# Shaping an antibody against Retrotransposon Gag-like protein 8C

The target was human Retrotransposon Gag-like protein 8C: MDGRVQLIKALLALPIRPATRRWRNPIPFPETFDGDTDRLPEFIVQTGSYMFVDENTFSSDALKVTFLITRLTGPALQWVIPYIKKESPLLNDYRGFLAEMKRVFGWEEDEDF

The starting antibody Fv, with heavy (HC) and light (LC) chains each numbered sequentially: VH: QVQLQESGPGLVKPSETLSLTCTVSGFSVRRAPHHWVRQAPGKGLEWLGVIYPNSDAEYNTPFTSRLTISVDTSKNQFSLKLSSVTAADTAVYYCARMDTLVLLHWGQGTLVTVSS VL: EIVLTQSPDFQSVTPKEKVTITCRASQSVLLSLHWYQQKPDQSPKLLIKHATTLHSGIPSRFSGSGSGTDFTLTINSLEAEDAATYYCQQSYDTEYTFGQGTKLEIK

This is the structural model for those sequences.
Amino acid sequence: MDGRVQLIKALLALPIRPATRRWRNPIPFPETFDGDTDRLPEFIVQTGSYMFVDENTFSSDALKVTFLITRLTGPALQWVIPYIKKESPLLNDYRGFLAEMKRVFGWEEDEDF
Amino acid sequence: QVQLQESGPGLVKPSETLSLTCTVSGFSVRRAPHHWVRQAPGKGLEWLGVIYPNSDAEYNTPFTSRLTISVDTSKNQFSLKLSSVTAADTAVYYCARMDTLVLLHWGQGTLVTVSS
Amino acid sequence: EIVLTQSPDFQSVTPKEKVTITCRASQSVLLSLHWYQQKPDQSPKLLIKHATTLHSGIPSRFSGSGSGTDFTLTINSLEAEDAATYYCQQSYDTEYTFGQGTKLEIK
């Protein structure tokens, strides 16, 4: 415990990490989603846009799905907990996780659209 | 403003197929999951199944061999077919639209009687 | 299958009294438990969603509580129009299930 804390403090204090180029994500931090069907399209656009411009942070499907989960609240957070407990393959499948959200919370699926 | 209305024959003979349609008004049938629920006279509510926006369906386990739920987007309808019916299938059948994981909008229900 | 067991099956109650209906799940459903009211010859009507959230337009005398396996619907001051059958329903599993129902009658 104490050794790990001291190591973490040393890593944070040392200038050995590559300096970031003062990059700031130009996309506003996504709002949370509570399962309201009418807000799913804007949730997907906001989170997708935020991740798209920052490939360094969102470098794997697992990281992308984890980010989506951090933005869930209320009924939507309750909904995802069983998937986490069961270690669903969807936790490592960003497109599959989005498809599951669309299936459960509703999405316009009209080919004539 | 979402409105659901069940339609179909009120009387079906044993061993035949019960066929019902739910007409959805005010919103696209493909925009949310839609469910069938039934209630035998004097009994409780029994969930039958759901059809999702991607046209996948899931069924209550006892009905998987007899039940089909389908969607017709051109008519903004979804349908139920229950094969090999018996008197035990006599019930009021409800269609419902899911919102935020709850069955929020219900049709008025239609009684189907299975009798010789 | 997640079995929901309501108690009591039937209750005859006096107006203005507090009524408590319970729903017990055979396994945890977290907060994914909903309450419906059904009056004779009518469709079910959503009362409480996600265990505790009162649906828009439902009178404040209705409330829901509980989580996991034990849930309660409370009617604080019963009105004559509350004579109905009440159902709990879980959405934790993709195969939705309902409780067997609780019928309230007014004395």

All structures and binding outcomes here were computational predictions, and none was measured.

## The heavy chain CDR2 and light chain CDR1 loops

HC Pro53Phe, LC Leu31His and LC Ser32Gln versus the starting design: the predicted advantage went to the start. It remained the reference, meaning the best design so far, on which each variant was built. HC Pro53 had rested against target Arg103 and LC Leu31 against target Gln78, which LC Ser32 only grazed. The variant could not be placed reliably on the target, so no single change could be blamed.

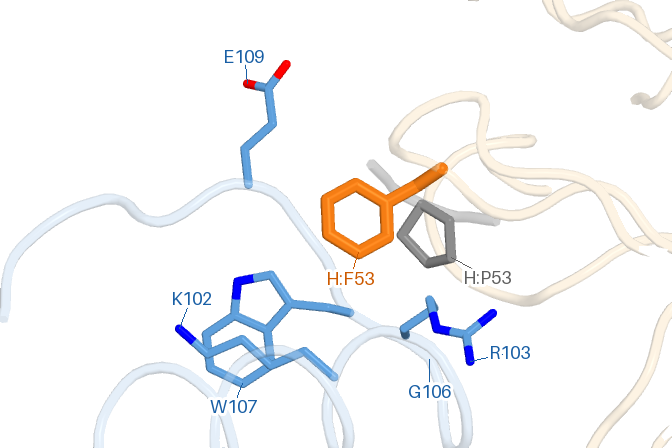
HC Pro53Phe, with the old side chain in gray, the new one in orange, and target residues including Lys102, Arg103 and Trp107 in blue. These views use one predicted model apiece and draw its polar contacts as dashes; the discussion ignores those that don't recur across predictions.

With LC Leu30Tyr, Ser32His and Tyr92Asn, the modelled interaction suffered badly. In the reference, LC Leu30 and Tyr92 covered target Ile81 and Pro82, a nonpolar patch on a helix. Trading an aromatic ring for a small, polar asparagine may have uncovered that patch, though there was no trustworthy new structure to check.

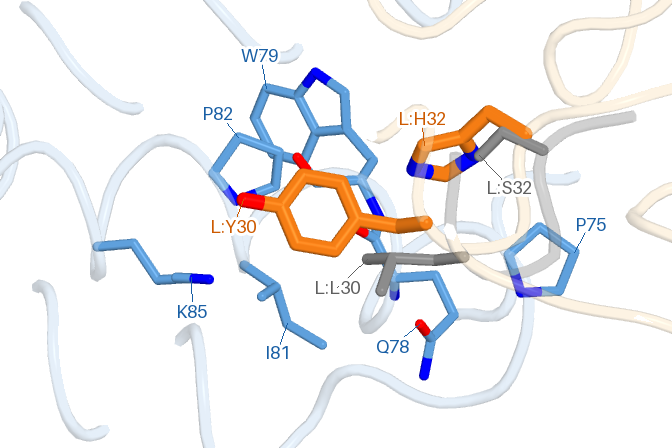
LC Leu30Tyr and Ser32His beside target Gln78, Trp79, Ile81 and Pro82.

As for HC Pro33Leu, HC Glu58Ile and LC Leu31Asn, this variant was predicted to bind far more loosely than the reference. HC Glu58 had formed a salt bridge with target Arg103, which isoleucine cannot do, and HC Pro33 had lightly brushed target Arg103, Val104 and Gly106. The LC leucine against target Gln78 was gone too. No convincing bound arrangement emerged to separate these effects.

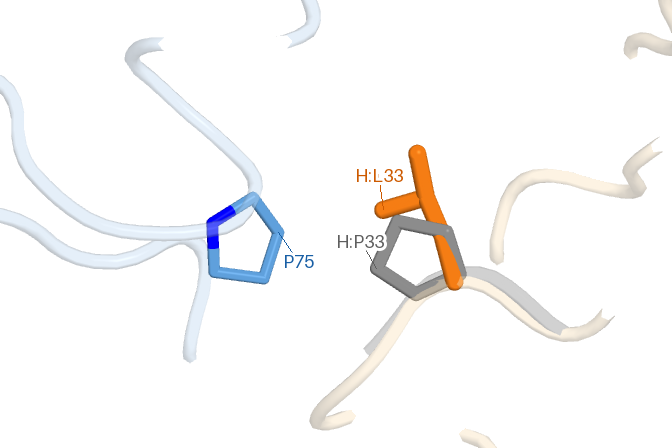
HC Pro33Leu and target Pro75, with the old binder overlaid on the new pose.

## Around target Arg103 and the Gly35 loop

After HC Asn54Asp and Thr100Ile, the binder was predicted to hold the target slightly more tightly, and this variant became the reference. HC Asp54 kept the contact with target Arg103 and added a salt bridge, while HC Asp56 also paired with that arginine. HC Ile100 gave up threonine's hydrogen bond to the backbone of target Gly35 but lay against Gly35, Asp36 and Pro75. Elsewhere, HC Arg30 lost a hydrogen bond to the backbone of target Glu109. Better charge pairing, more nonpolar contact or both could explain the small gain.

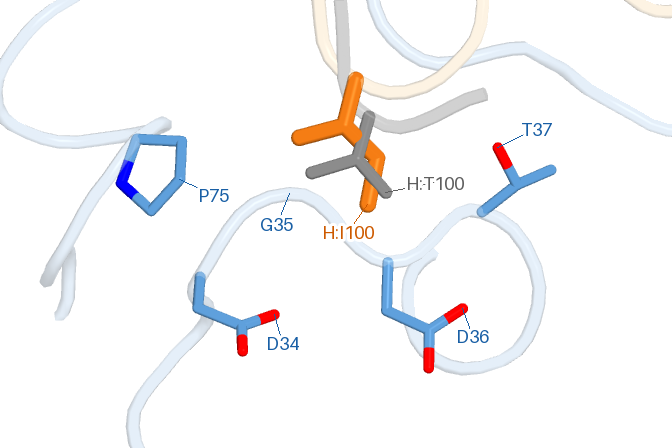
HC Thr100Ile beside target Gly35, Asp36 and Pro75.

Binding was computed for HC Arg30Lys, Tyr52Phe and Asp99Tyr, which together neither helped nor hurt, so the reference stayed. HC Lys30 preserved the salt bridge to target Glu109, and HC Phe52 still leaned on target Arg103 without the hydroxyl. HC Tyr99 hydrogen-bonded to target Asp36, where the aspartate had hardly reached target Thr37. That gain may have been offset by the loss of salt bridges from HC Arg31 to target Asp38 and from HC Glu58 to target Arg103.

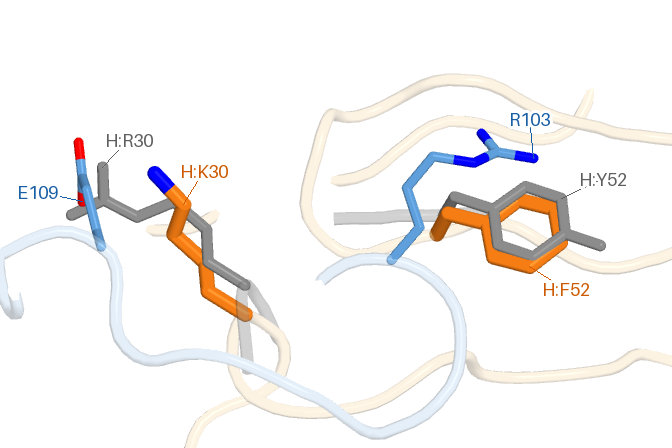
HC Arg30Lys and Tyr52Phe with target Arg103 and Glu109.

Predicted affinity after HC Pro53Val improved slightly, and the change was carried into the reference. Valine kept proline's contact with target Arg103 and also reached target Phe113. A small branched hydrocarbon suits both an aromatic ring and the nonpolar stem of an arginine, which may account for the modest benefit.

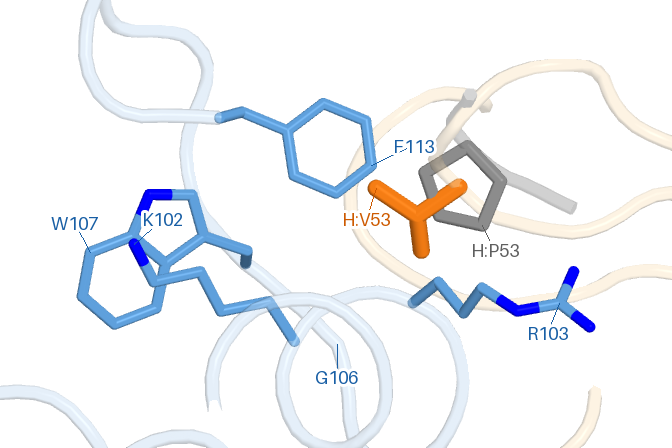
HC Pro53Val among target Lys102, Arg103, Trp107 and Phe113.

HC Asp54Asn and Ile100Ser versus the reference: the computed advantage lay with the reference. Neutral HC Asn54 still touched target Arg103 but lost the salt bridge and its contact with target Phe113. The bridges from HC Asp56 to Arg103 and from HC Arg31 to target Asp38 also disappeared. HC Ser100 replaced isoleucine's packing with hydrogen bonds to target Gly35 and Thr37, which apparently did not make up for the combined losses.

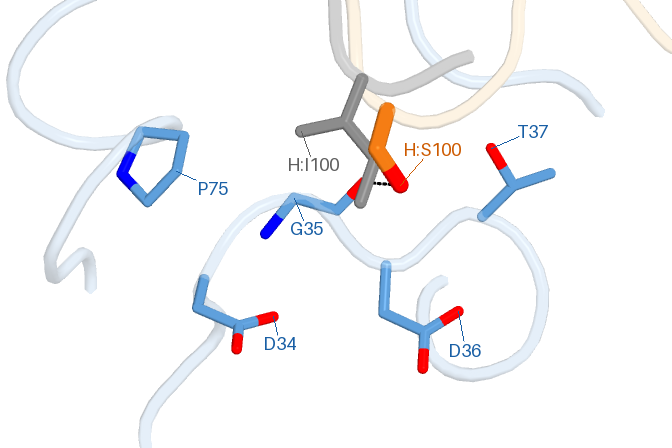
HC Ile100Ser next to target Gly35, Asp36, Thr37 and Pro75.

## The heavy chain over target Arg103 and Val104

The predicted interaction between the target and the variant carrying HC Ser28Glu and Tyr52Gln suffered greatly. HC Ser28 had hydrogen-bonded to target Glu109, so a glutamate there could have brought like charges together. Glutamine at HC position 52 also removed the ring that lay against target Arg103. Both explanations remained tentative, since the variant's position on the target was uncertain.

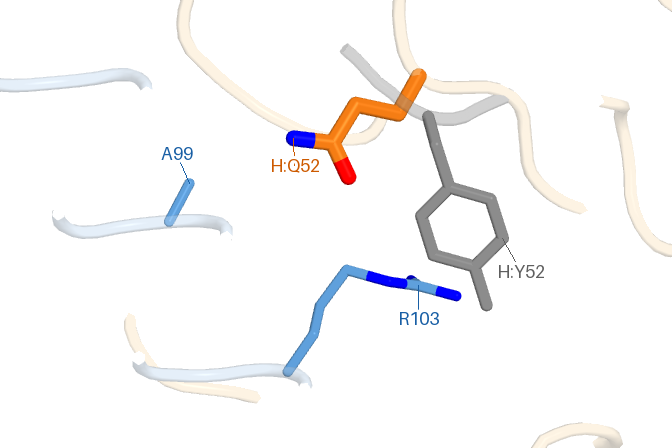
HC Tyr52Gln with target Ala99 and Arg103, the old binder superimposed on the new pose.

With HC Pro33Tyr alone, the antibody was expected to bind far more loosely. In the reference, this proline sat against target Val104, whereas the tyrosine variant gave no dependable complex. Proline is compact and restricts the backbone, so a large ring may have crowded the site or altered the loop's shape.

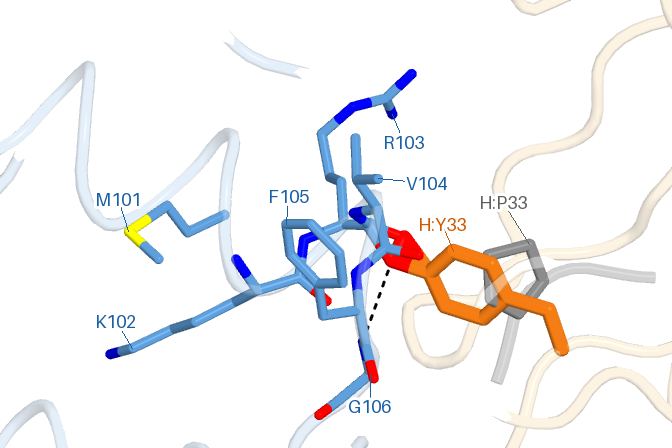
HC Pro33Tyr beside the target stretch from Met101 to Gly106.

After HC Tyr52Trp and Asp54Glu, the modelled grip on the target was looser than the reference's. HC Trp52 touched target Val104 as well as Arg103, but HC Glu54 only skimmed target Ala99 and Arg103 and made no salt bridge. HC Pro33 lost its contact with Val104, and HC Arg31 its backbone hydrogen bond with target Trp107, while HC Arg30 moved toward target Asp112. The larger side chains seem to have disturbed the fit even though the charge was conserved.

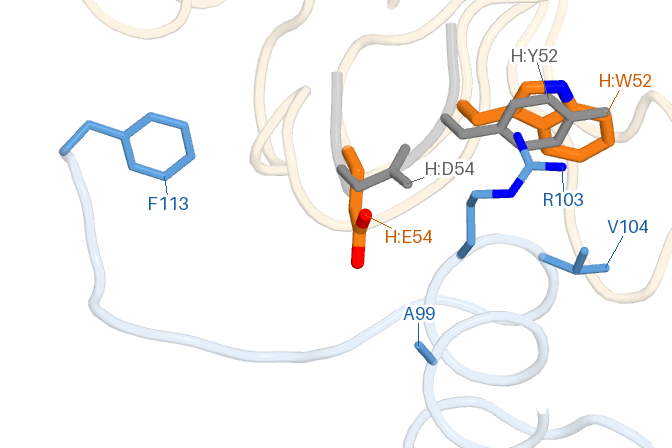
HC Tyr52Trp and Asp54Glu with target Ala99, Arg103, Val104 and Phe113.

Binding was modelled for HC Pro33Val, HC Asp54Glu and LC Ser32Tyr, which hurt it severely. These replaced the proline on target Val104, lengthened the acid paired with target Arg103, and put a bulky ring where serine had scarcely met target Gln78. Without a credible new pose, their separate contributions stayed unknown.

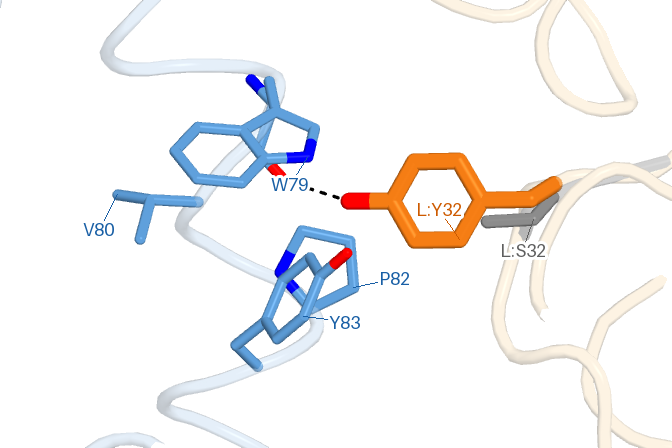
LC Ser32Tyr with target Trp79, Val80, Pro82 and Tyr83, the old binder laid over the new pose.

Computed affinity after HC Pro33Lys was sharply reduced, and no well-defined complex formed in the prediction. A long, charged side chain is a poor partner for target Val104, the proline's nonpolar neighbor. Since tyrosine had also been costly on its own, the likelier common cause was the loss of proline's compact, rigid shape.

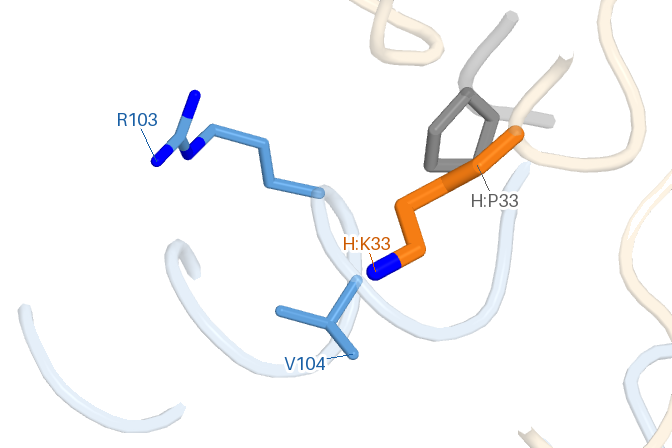
HC Pro33Lys facing target Arg103 and Val104.

## The heavy chain CDR3 loop and its neighbors

HC Met98Val and Ile100Trp versus the reference: a large predicted advantage to the reference. HC Met98 had reached target Val104, and HC Ile100 had fitted against target Gly35, Asp36 and Pro75. Valine may have been too short for the first site, or tryptophan too large for the second, but the new placement was too doubtful to tell.

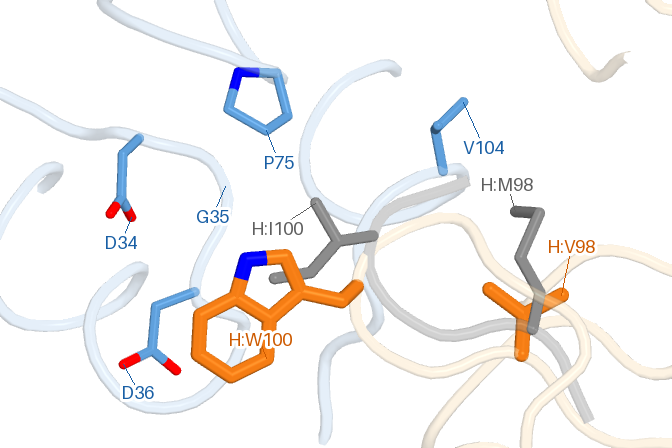
HC Ile100Trp and Met98Val with target Gly35, Asp36, Pro75 and Val104.

With HC Asp56Tyr, HC Ile100Asp and LC His50Met, the computed interaction suffered heavily, leaving no reliable contacts to inspect. The variant removed the acid at HC position 56 that had paired with target Arg103, and replaced both HC Ile100 and LC His50 on target Pro75. An aspartate at HC position 100 might also have been repelled by target Asp34 and Asp36.

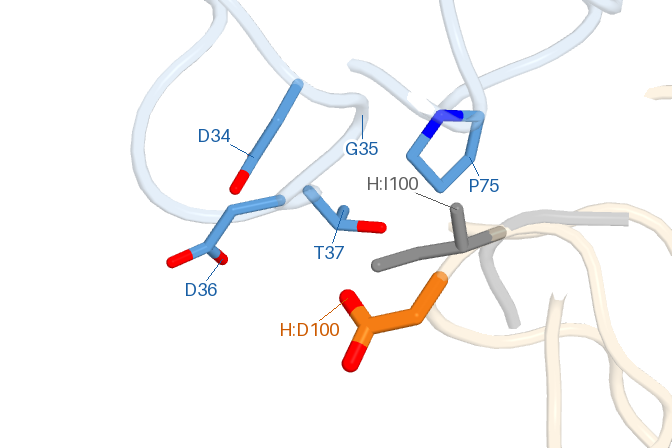
HC Ile100Asp near target Asp34, Gly35, Asp36 and Pro75.

As for HC Arg31Val, it was predicted to bind much like the reference and was not kept. Valine lost the salt bridge to target Asp38 but retained the backbone hydrogen bond with target Trp107, which needs no particular side chain, and settled against that tryptophan. HC Arg30 also stopped resting on target Glu109. The gains and losses appeared to cancel.

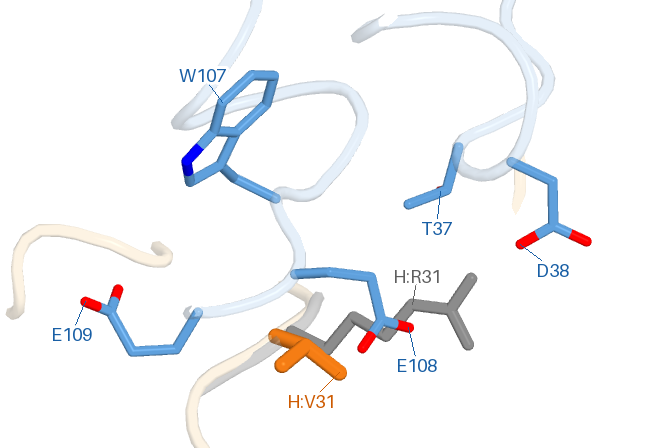
HC Arg31Val with target Asp38, Trp107, Glu108 and Glu109.

After HC Val53Ile and Leu101Trp, the binder was expected to hold on far more loosely. HC Val53 had touched target Arg103 and Phe113, while HC Leu101 had nestled against target Trp79 and Phe105. Tryptophan could have overfilled that aromatic site, but the variant lacked a believable pose, and the isoleucine could not be ruled out.

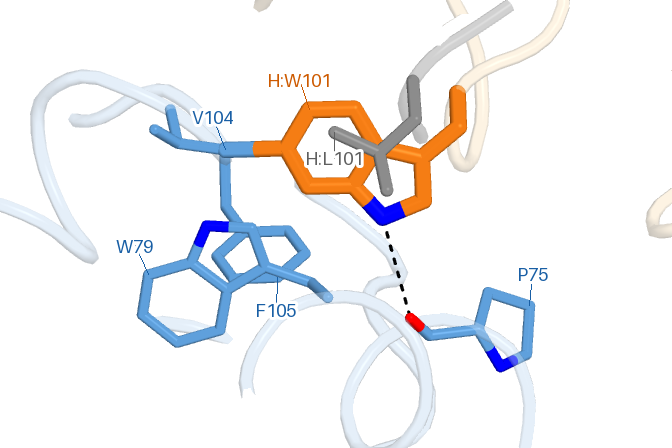
HC Leu101Trp among target Pro75, Trp79, Val104 and Phe105.

## The CDR1 loops and the target's acidic tail

Binding was estimated for HC Arg30Lys and Val53Pro, which made no clear difference, and the reference was retained. HC Lys30 only brushed target Trp107 and Glu108, whereas the arginine had formed a salt bridge with target Glu109. HC Pro53 kept target Arg103 but lost Phe113. The tie suggested that neither lost contact was essential, in line with the small size of valine's earlier gain.

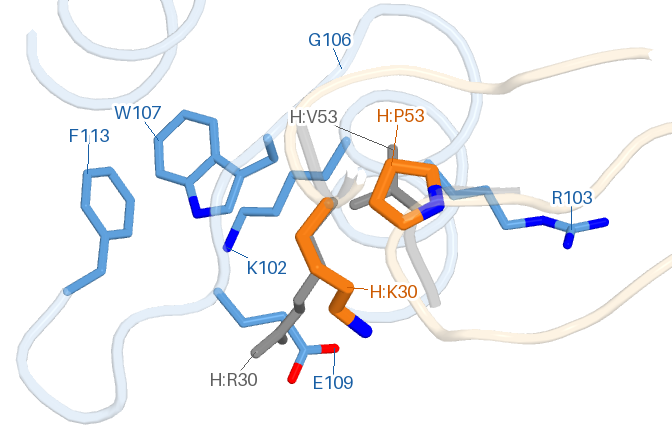
HC Val53Pro and Arg30Lys with target Arg103, Trp107, Glu109 and Phe113.

Predicted affinity after HC Arg31Lys, LC Leu30Tyr and LC Thr94Lys improved greatly, making this variant the reference. HC Lys31 exchanged the arginine's bonds to target Asp38 and Trp107 for close contact and a salt bridge with target Glu108. LC Tyr30 stayed on target Ile81 but left Gln78, and LC Tyr92 now reached Ile81 too. LC position 94 made no steady contact before or after, and HC Ile100 lost touch with target Asp36.

The new charge pair and the aromatic cover over Ile81 were both plausible causes, but no variant isolated either. LC Leu30Tyr had earlier appeared in a much poorer variant alongside LC Ser32His and Tyr92Asn, a reminder that a group's result need not apply to each member.

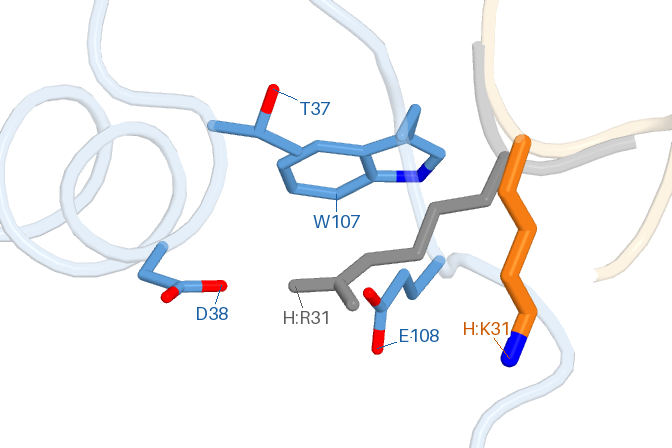
HC Arg31Lys with target Thr37, Asp38, Trp107 and Glu108.

## The whole interface

That variant was the best overall, with far better predicted binding than the start and a confidently modelled interface. It carried HC Arg31Lys, Pro53Val, Asn54Asp and Thr100Ile, together with LC Leu30Tyr and Thr94Lys.

The final sequence: VH: QVQLQESGPGLVKPSETLSLTCTVSGFSVRKAPHHWVRQAPGKGLEWLGVIYVDSDAEYNTPFTSRLTISVDTSKNQFSLKLSSVTAADTAVYYCARMDILVLLHWGQGTLVTVSS VL: EIVLTQSPDFQSVTPKEKVTITCRASQSVYLSLHWYQQKPDQSPKLLIKHATTLHSGIPSRFSGSGSGTDFTLTINSLEAEDAATYYCQQSYDKEYTFGQGTKLEIK

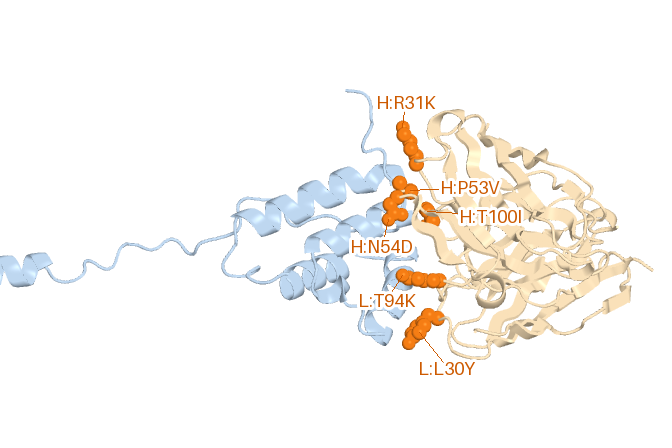
The final complex, with the target in pale blue, the binder in pale orange and the side chains that differ from the start as orange spheres.

The predictions favored a binder that surrounded target Arg103 with an aromatic ring at HC 52, a small nonpolar residue at HC 53, and short acids at HC 54 and 56. Beside these, they favored closely fitting nonpolar side chains: HC Pro33 and Met98 on target Val104, HC Leu101 on target Trp79 and Phe105, and HC Ile100 with the ring of LC His50 on target Pro75. In the best design, LC Tyr30 and Tyr92 covered the patch at target Ile81 and Pro82, and LC Leu31 met target Gln78. Complementary charges completed the interface, with HC Lys31 facing target Glu108 and LC Asp93 facing target Lys86.

Above all, the predictions argued against replacing HC Pro33. With less certainty, because these changes came in groups, they also disfavored glutamate at HC 28 or 54, glutamine or tryptophan at HC 52, tryptophan at HC 100 or 101, and serine or aspartate at HC 100.